# Designing a minibinder for topoisomerase II

The target is topoisomerase II from Gammaproteobacteria, possibly a single domain of it.

Target sequence: MTTLRIRLELSPAQCLAYYRGVKQAVVARAEDGRTVRFPASELRRFVTPAGVHGSFELRYDDNNKLVSLRRLA

Starting binder: MSKLEEAFELFLDEIIEILDKDFGGKLSKEEKEYMKDQFRDAFKAAAKGDSKEEVLEFVDFMMFYLEIEGLFSSRLDKAFKSFKKKLKKLQ

Predicted starting complex, target first:
């Protein structure tokens, strides 16, 4: 089980790109420098009128499959 | 206030009235005011670059946001379509 932390600053336009199917995956930089990629559908519950903003925790299993995404702050 | 900002404020008021009518039991007065404030601030950011396309994309985002919140109706759909037509005609 691997735990990574990311900060997301997605504008409304960036969020809409996922809604329209233009972008299928979110690509972000973890605090440890690793690049992470996960399905954009995982962000749906965090969308606000201003887009998606905050710090998030990603957990991956031993096969590098995303187990959970949760908001930290 | 610019013509664009004035038009958007009227649109926000219209959206809130429709939400009240179609979903009155789901949103408190405080939640409606918060939503208005957040949309207004984000709209100003979208409008800053003088790109009509960016403003229209933001309006599409508003529709998407309301859809995922379960706050979408035929009256809202008509209001969004009308406002987008108005935006396309602004100089």
């Amino acid at each position: 089980m691997t735990t990574l932390r990311i900060r997301l600053e997605l504008s409304p336009a960036q969020c809409l790109a996922y809604y329209r199917g233009v972008k299928q995956a979110v690509v972000a930089r973890a605090e440890d420098g690793r690049t992470v990629r996960f399905p954009a559908s995982e962000l749906r519950r965090f969308v606000t009128p201003a887009g998606v903003h905050g710090s998030f925790e990603l957990r991956y299993d031993d096969n590098n499959k995303l187990v959970s995404l949760r908001r930290l702050a | 206030m610019s013509k664009l900002e004035e038009a958007f404020e009227l649109f926000l008021d219209e959206i809130i009235e429709i939400l009240d009518k179609d979903f009155g039991g789901k949103l408190s007065k405080e939640e409606k005011e918060y939503m208005k404030d957040q949309f207004r601030d984000a709209f100003k950011a979208a409008a800053k670059g003088d790109s009509k396309e960016e403003v229209l994309e933001f309006v599409d985002f508003m529709m998407f946001y309301l859809e995922i919140e379960g706050l979408f109706s035929s009256r809202l759909d008509k209001a969004f379509k009308s406002f987008k037509k108005k935006l396309k005609k602004l100089q």

All structures and binding changes here come from a computational model of the interface, not from measurement.

## Trial 1

Is F61L/F64R/E67M expected to enhance or reduce affinity?

Prediction: Greatly reduce it, with no reliable bound structure. In the starting binder, the first reference, all three positions lie on helix 3. Phe61 packs against target Pro12, Cys15, Val47 and Pro49, while Phe64 leans on target Tyr19 and Glu67 hydrogen-bonds to it. Losing the rings or the hydrogen bond could be responsible.

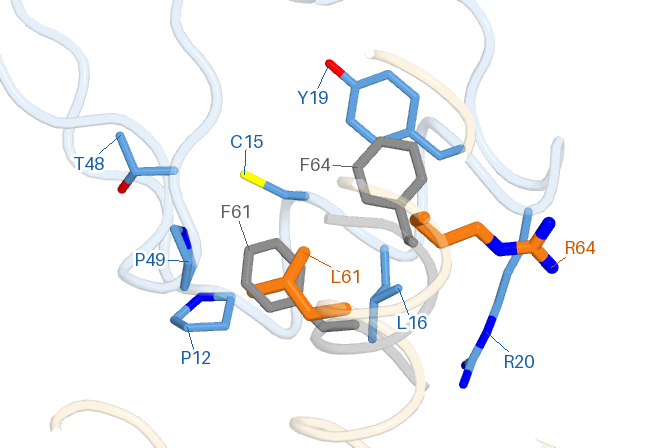
F61L and F64R near target Pro12, Cys15, Tyr19 and Pro49, with old side chains gray, new ones orange and target residues blue. Only one of the repeated predictions is pictured each time, with dashes for its possible hydrogen bonds; the discussion ignores those that don't recur across predictions.

## Trial 2

Is the F39L/F58I/F64Y/Y65H variant predicted to be a stronger binder?

Prediction: No, far weaker, with no dependable placement. In the reference, Phe39 on helix 2 touches target Pro49. On helix 3, Phe58 meets target Pro12, Phe64 meets Tyr19, and Tyr65 covers the target's Val47–Pro49 loop. Aromatic rings pack well against prolines, so shrinking or removing several may strip away useful surface.

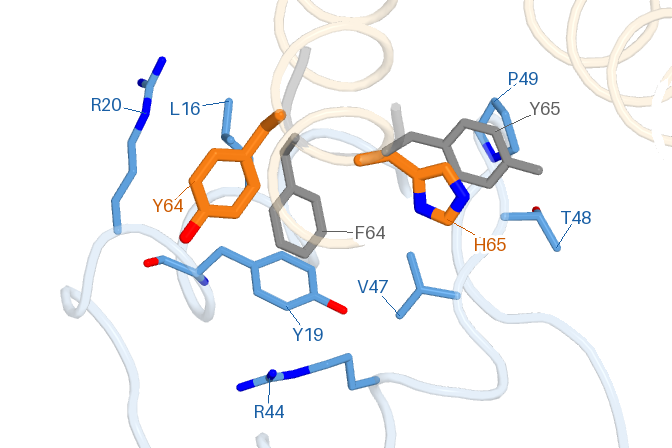
Y65H and F64Y near target Tyr19, Val47, Thr48 and Pro49.

## Trial 3

Does F39Y/A42E/F61Y/F64K cost any predicted binding?

Prediction: Yes, a great deal, and the complex becomes uncertain. Ala42, on helix 2, only grazes target Pro12, Pro49 and Ala50 in the reference. The mutations add charges there and beside target Tyr19, plus hydroxyls on the rings touching target Pro49. Burying polar groups may be costly, but no single mutation can be blamed.

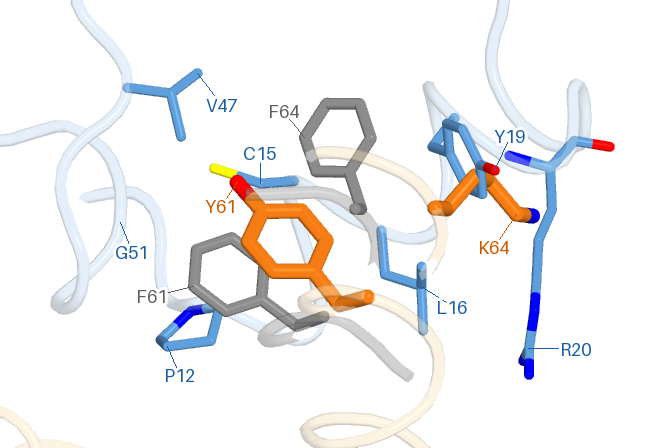
F61Y and F64K, laid onto the reference pose, near target Pro12, Cys15, Tyr19 and Val47.

## Trial 4

Is Y65S expected to raise or lower affinity?

Prediction: Lower it sharply; the model cannot place the binder with confidence. Tyr65 on helix 3 lies against target Val47, Thr48 and Pro49. Serine keeps a hydroxyl but has neither the ring nor its reach, which suggests that this loop needs broad packing.

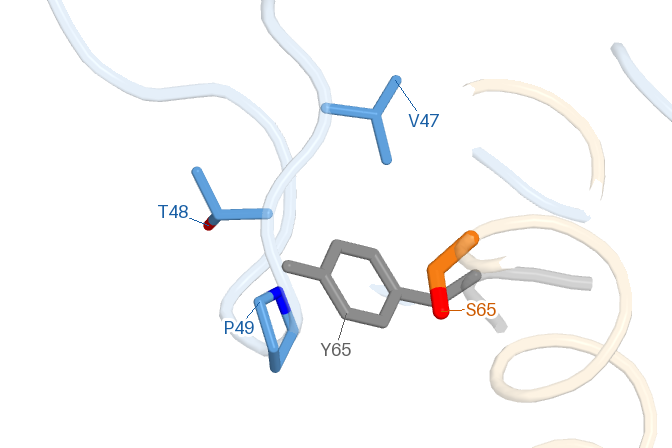
Y65S beside target Val47, Thr48 and Pro49.

## Trial 5

Is the F64M variant modelled as a stronger binder?

Prediction: Yes, stronger, and it becomes the reference. Phe64 packs against target Tyr19, whereas Met64 also reaches Cys15 and Leu16. A flexible nonpolar chain probably follows this target helix better than a rigid ring does. Nearby, binder Ile68 trades its contact with target Val47 for one with Tyr19.

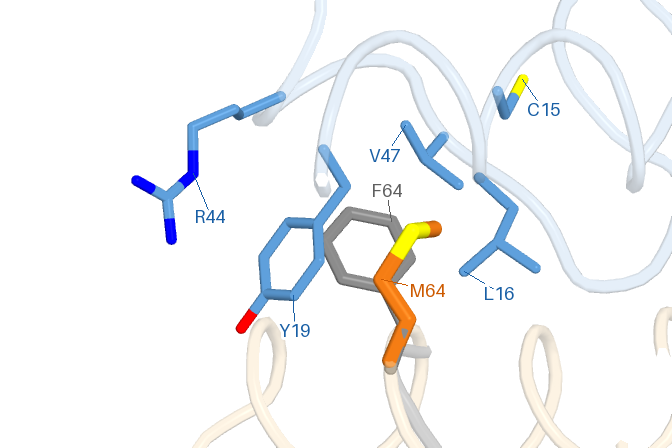
F64M beside target Cys15, Leu16 and Tyr19.

## Trial 6

Does K29P give up any computed binding?

Prediction: No, binding holds about level, and the reference stays. Neither lysine nor proline at this helix 2 position keeps contact with the target. Proline can break a helix, but is probably tolerated here because it falls near the helix's beginning.

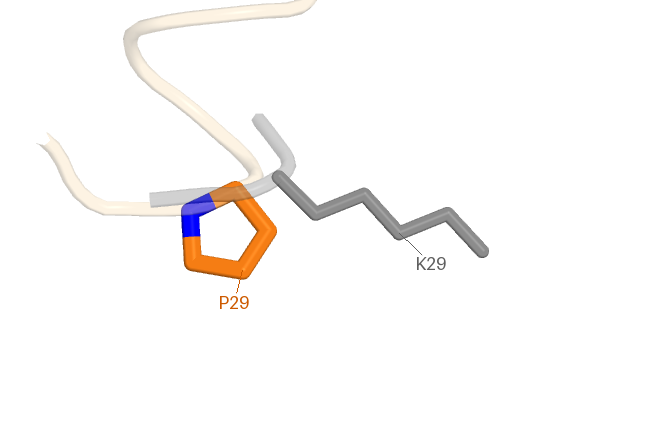
K29P, with no target residue close enough to draw.

## Trial 7

Is F39E/F61V/M64F/I68R expected to be affinity-enhancing or affinity-reducing?

Prediction: Strongly reducing, with no trustworthy complex. Charges replace Phe39, which packs on target Pro49, and Ile68, which packs on target Tyr19. Valine is probably too short to span Phe61's site between target helix and loop, and M64F undoes the earlier gain. Their separate effects are unknown.

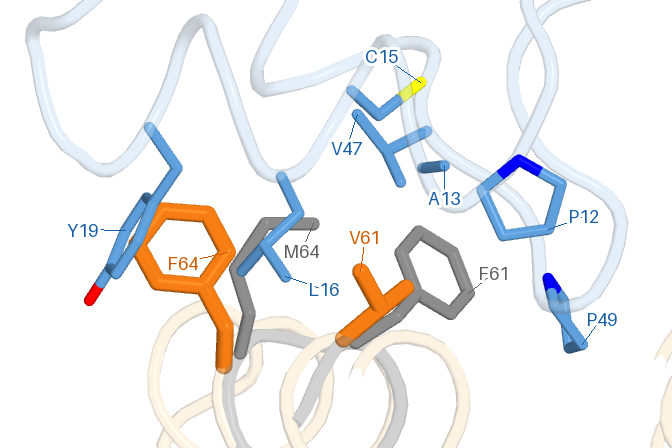
F61V and M64F, laid onto the reference pose, near target Pro12, Cys15, Leu16 and Tyr19.

## Trial 8

Is the E67L variant predicted to bind more tightly?

Prediction: No, much more weakly, and it has no settled position on the target. Leucine cannot replace the hydrogen bond from Glu67, on helix 3, to target Tyr19. That bond therefore seems important, and its loss may also have contributed in trial 1.

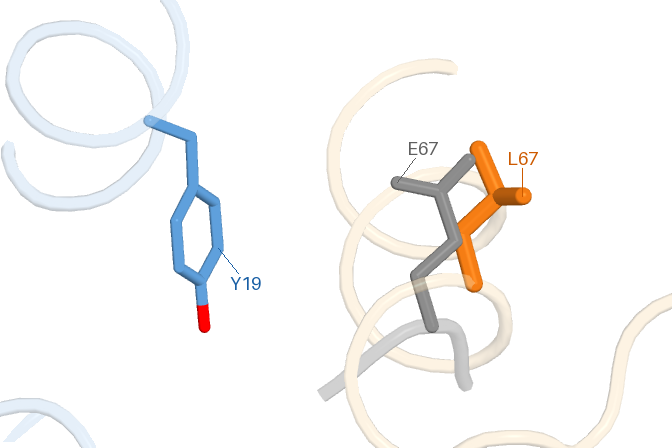
E67L beside target Tyr19.

## Trial 9

Does F61Y cost anything in modelled binding?

Prediction: No, it binds about as well, and the reference keeps Phe61. Tyr61 still packs against target Pro12, Cys15 and Pro49, exchanges Val47 for Gly51, and hydrogen-bonds to the backbone of Thr48 and Gly51. Binder Ala42 gains target Ala50 and Ile68 regains Val47, while Met64 loses Cys15. The new bonds may merely repay the cost of taking a hydroxyl out of water.

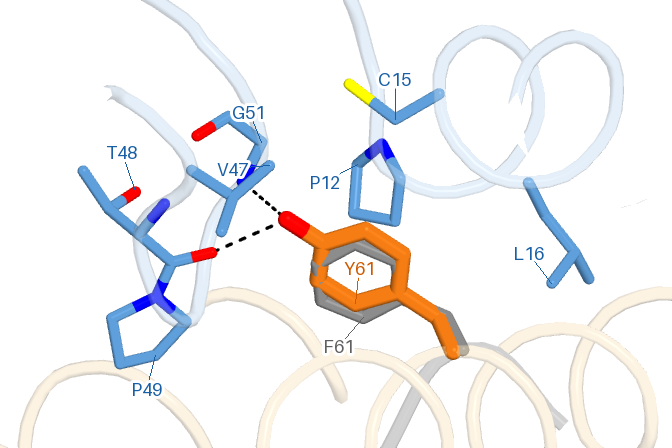
F61Y among target Pro12, Cys15, Thr48, Pro49 and Gly51.

## Trial 10

Is I68V expected to increase or decrease affinity?

Prediction: Decrease it. On helix 3, Val68 keeps isoleucine's contact with target Tyr19 and adds Arg44, while binder Met64 loses target Cys15. That same loss brings no net penalty in trial 9, so the contacts do not fully explain this result. The shorter side chain may simply pack less snugly.

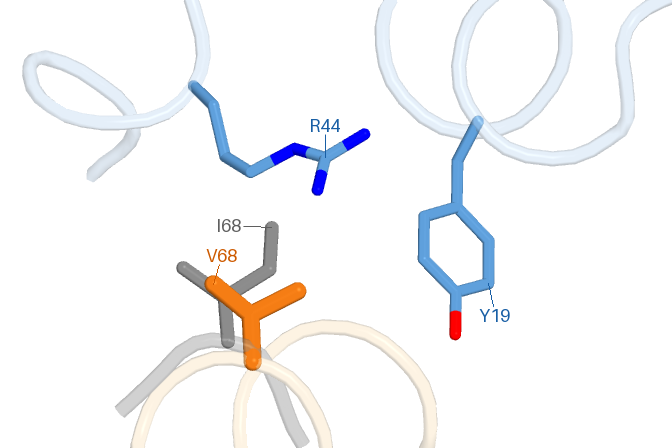
I68V beside target Tyr19 and Arg44.

## Trial 11

Is the D37N/G49S/F58Y variant computed to be a stronger binder?

Prediction: Yes, stronger, and all three mutations enter the reference. Tyr58 keeps phenylalanine's packing against target Pro12 and adds a hydrogen bond to the backbone of target Pro49, linking helix and loop. Binder positions 37 and 49, on helix 2, make no lasting target contact before or after. The new bond is a plausible cause, although F58Y is not tested alone.

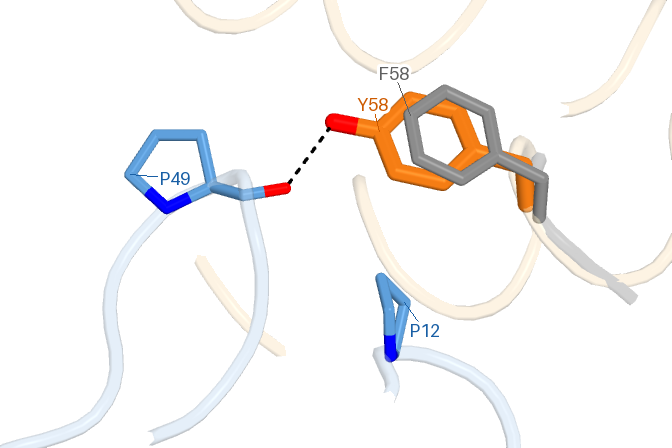
F58Y beside target Pro12 and Pro49.

## Trial 12

Does E6K sacrifice any predicted binding?

Prediction: No, binding is essentially unchanged, and the reference keeps Glu6. This helix 1 position stays clear of the target with either residue, which probably explains why reversing its charge matters so little.

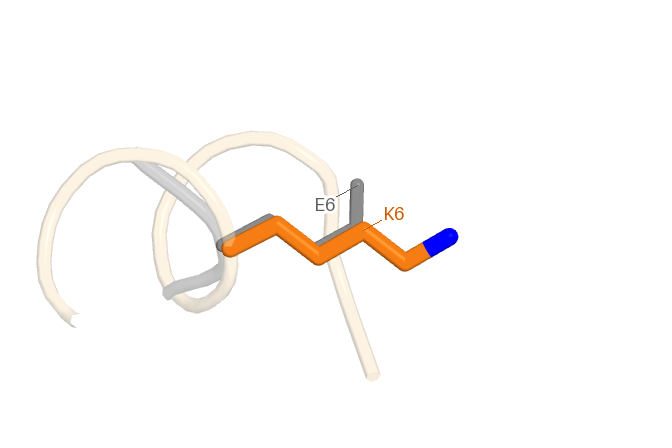
E6K, with no target residue near enough to show.

## Trial 13

Is K44N expected to enhance or reduce affinity?

Prediction: Neither, so Lys44 remains. The binder's position 44 is on helix 2, but neither lysine nor asparagine there engages the target. Its positive charge appears dispensable.

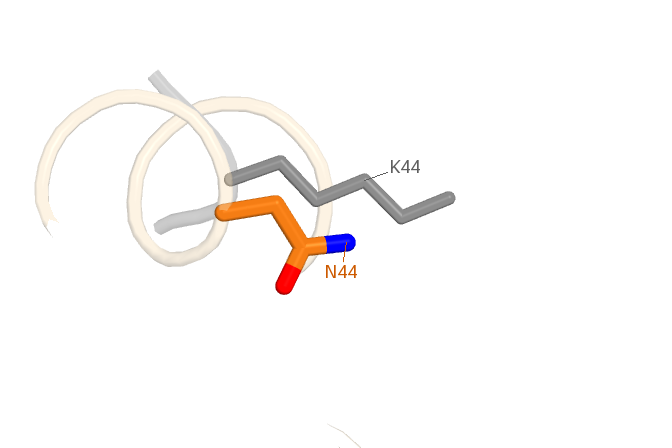
K44N, with no target residue within drawing range.

## Trial 14

Is the E57D/Y58F/D60G/M64K variant predicted to be a stronger binder?

Prediction: No, far weaker, with no credible bound arrangement. In the reference's helix 3, Glu57 brushes target Ala13 and Leu16, while Asp60 packs against Leu16 and Arg20 and forms a salt bridge with the latter. Glycine removes that bridge and may loosen the helix. Y58F also deletes the hydrogen bond to target Pro49, and M64K brings charge to a nonpolar patch. Any of these could contribute.

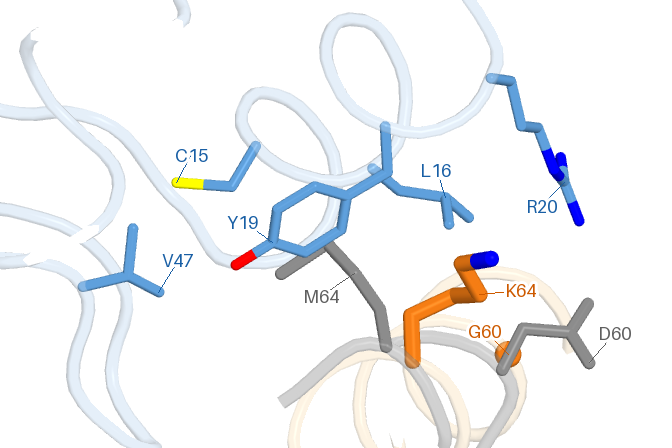
M64K and D60G near target Cys15, Leu16, Tyr19 and Arg20.

## Trial 15

Does Q38Y/Y58V/F61M/I68V cost any computed binding?

Prediction: Yes, heavily, and no convincing complex forms in the model. Gln38, on helix 2 against target Pro49, becomes bulkier, while both rings packing on target Pro12 disappear, along with Tyr58's hydrogen bond. I68V is already unfavorable alone, and the lost aromatic packing may compound it.

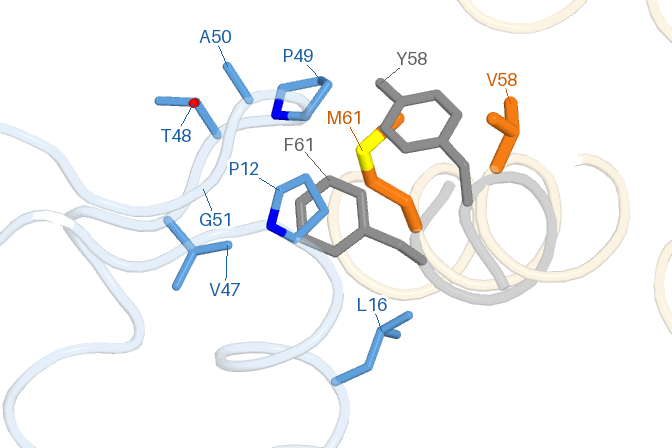
F61M and Y58V near target Pro12, Val47 and Pro49.

## Trial 16

Is N37R expected to raise or lower affinity?

Prediction: Neither, and Asn37 is retained. Even arginine's long side chain finds no stable target partner from this helix 2 position, so the added charge seems to have nothing to act on.

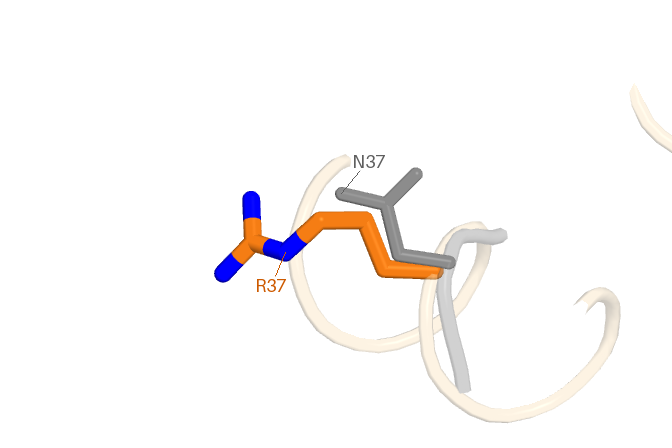
N37R, with no target residue close enough to appear.

## Trial 17

Is the E30A/Q38G/A42N/F80L variant modelled as a stronger binder?

Prediction: Yes, stronger, and the whole set joins the reference. On helix 2, Asn42 packs against target Ala50, where alanine only skims Pro49. Gly38 gives up most of glutamine's contact with target Pro49, and binder Tyr34 now packs there, perhaps using the freed space. Position 30 on helix 2 and position 80 on helix 4 have no regular target contact in either design. A better fit to the loop is plausible, but credit cannot be divided.

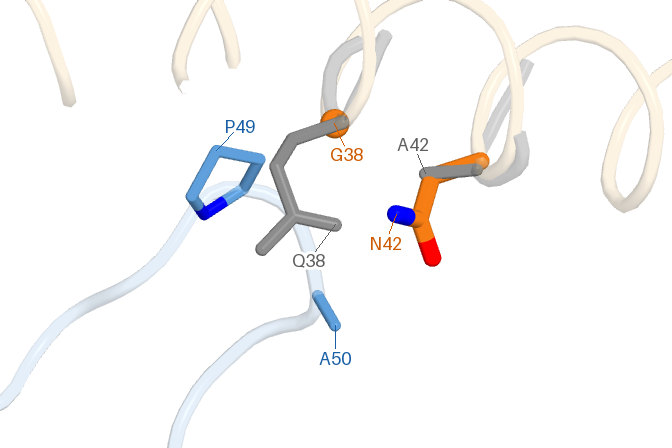
A42N and Q38G beside target Pro49 and Ala50.

## Trial 18

Does G38F/N42L/D60A/M64Y give up any predicted binding?

Prediction: Yes, a large amount, leaving the binding mode unresolved. Phe38 may crowd target Pro49, and leucine replaces the Asn42 that meets target Ala50. Ala60 cannot form a salt bridge with target Arg20. Tyr64 restores a rigid ring where methionine fits along target Cys15, Leu16 and Tyr19. These possible causes cannot be separated.

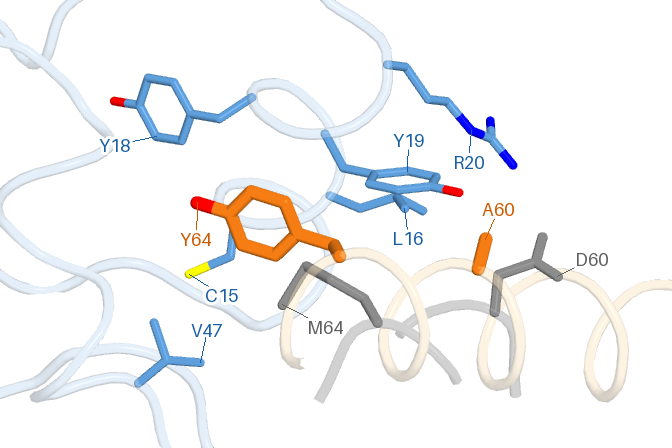
M64Y and D60A near target Cys15, Leu16, Tyr19 and Arg20.

## Trial 19

Is F61H/E67D/L76M expected to be affinity-enhancing or affinity-reducing?

Prediction: Reducing, so the reference stands. His61 hydrogen-bonds to the backbone of target Pro12 and Thr48 and still packs on Pro12 and Pro49, but loses Cys15 and Val47. Asp67 preserves the bond to target Tyr19, and position 76 on helix 4 remains outside the interface. Binder Asp60 gains target Leu16 and Ile68 gains Val47, while Glu57 loses Ala13. The smaller, more polar ring may fill its site less well, though the other mutations could contribute.

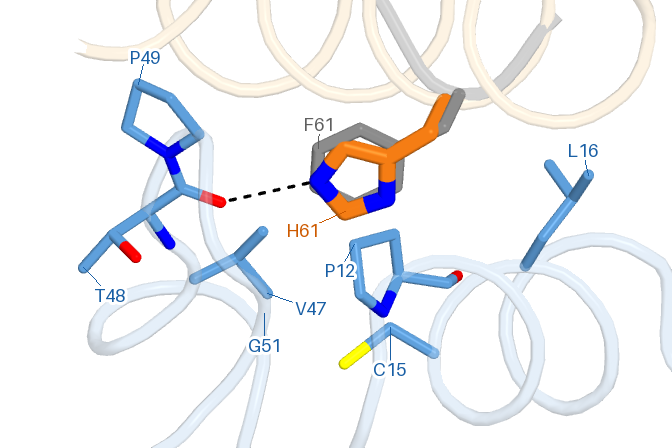
F61H among target Pro12, Cys15, Val47, Thr48 and Pro49.

## What this target wants from a binder

The best design is the trial 17 variant, carrying E30A/D37N/Q38G/A42N/G49S/F58Y/F64M/F80L. It has a confidently modelled interface and is predicted to bind far better than the starting binder.

Final binder: MSKLEEAFELFLDEIIEILDKDFGGKLSKAEKEYMKNGFRDNFKAAAKSDSKEEVLEYVDFMMMYLEIEGLFSSRLDKALKSFKKKLKKLQ

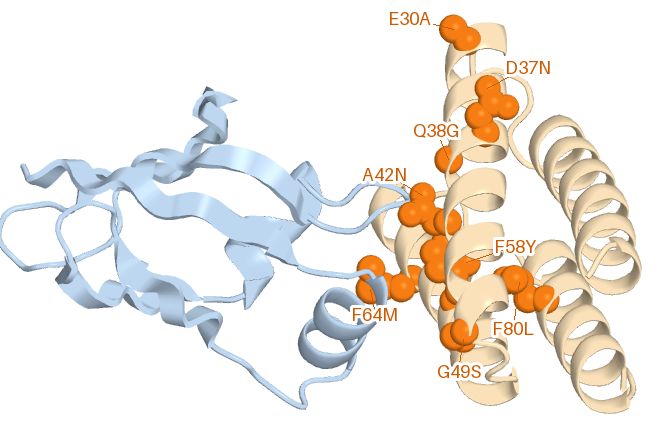
The final complex, with the target pale blue, the binder pale orange and side chains that differ from the start as orange spheres.

The predictions favor aromatic rings from binder helix 3 against the target's Pro12 and Val47–Pro49 loop. Position 61 accepts phenylalanine or tyrosine, Tyr65 covers the loop, and Tyr58 adds a backbone hydrogen bond. Along the target helix bearing Cys15, Leu16 and Tyr19, they favor flexible, nonpolar Met64 over phenylalanine, and beside Tyr19, Ile68 over valine.

Acidic side chains complete the modelled interface: Glu67 hydrogen-bonds to target Tyr19, Asp60 pairs with Arg20, and Glu57 rests against Ala13. From helix 2, Tyr34 and Phe39 pack on target Pro49 and Asn42 meets Ala50, with glycine at binder position 38 perhaps making room.

The clearest things to avoid are serine at position 65 and leucine at 67, each predicted to be very damaging alone. Charges at positions 39, 64 or 68, nonaromatic residues at 58 or 61, and removal of Asp60 also look unfavorable, but only on evidence from combined mutations. Single changes away from the interface leave predicted binding about where it is.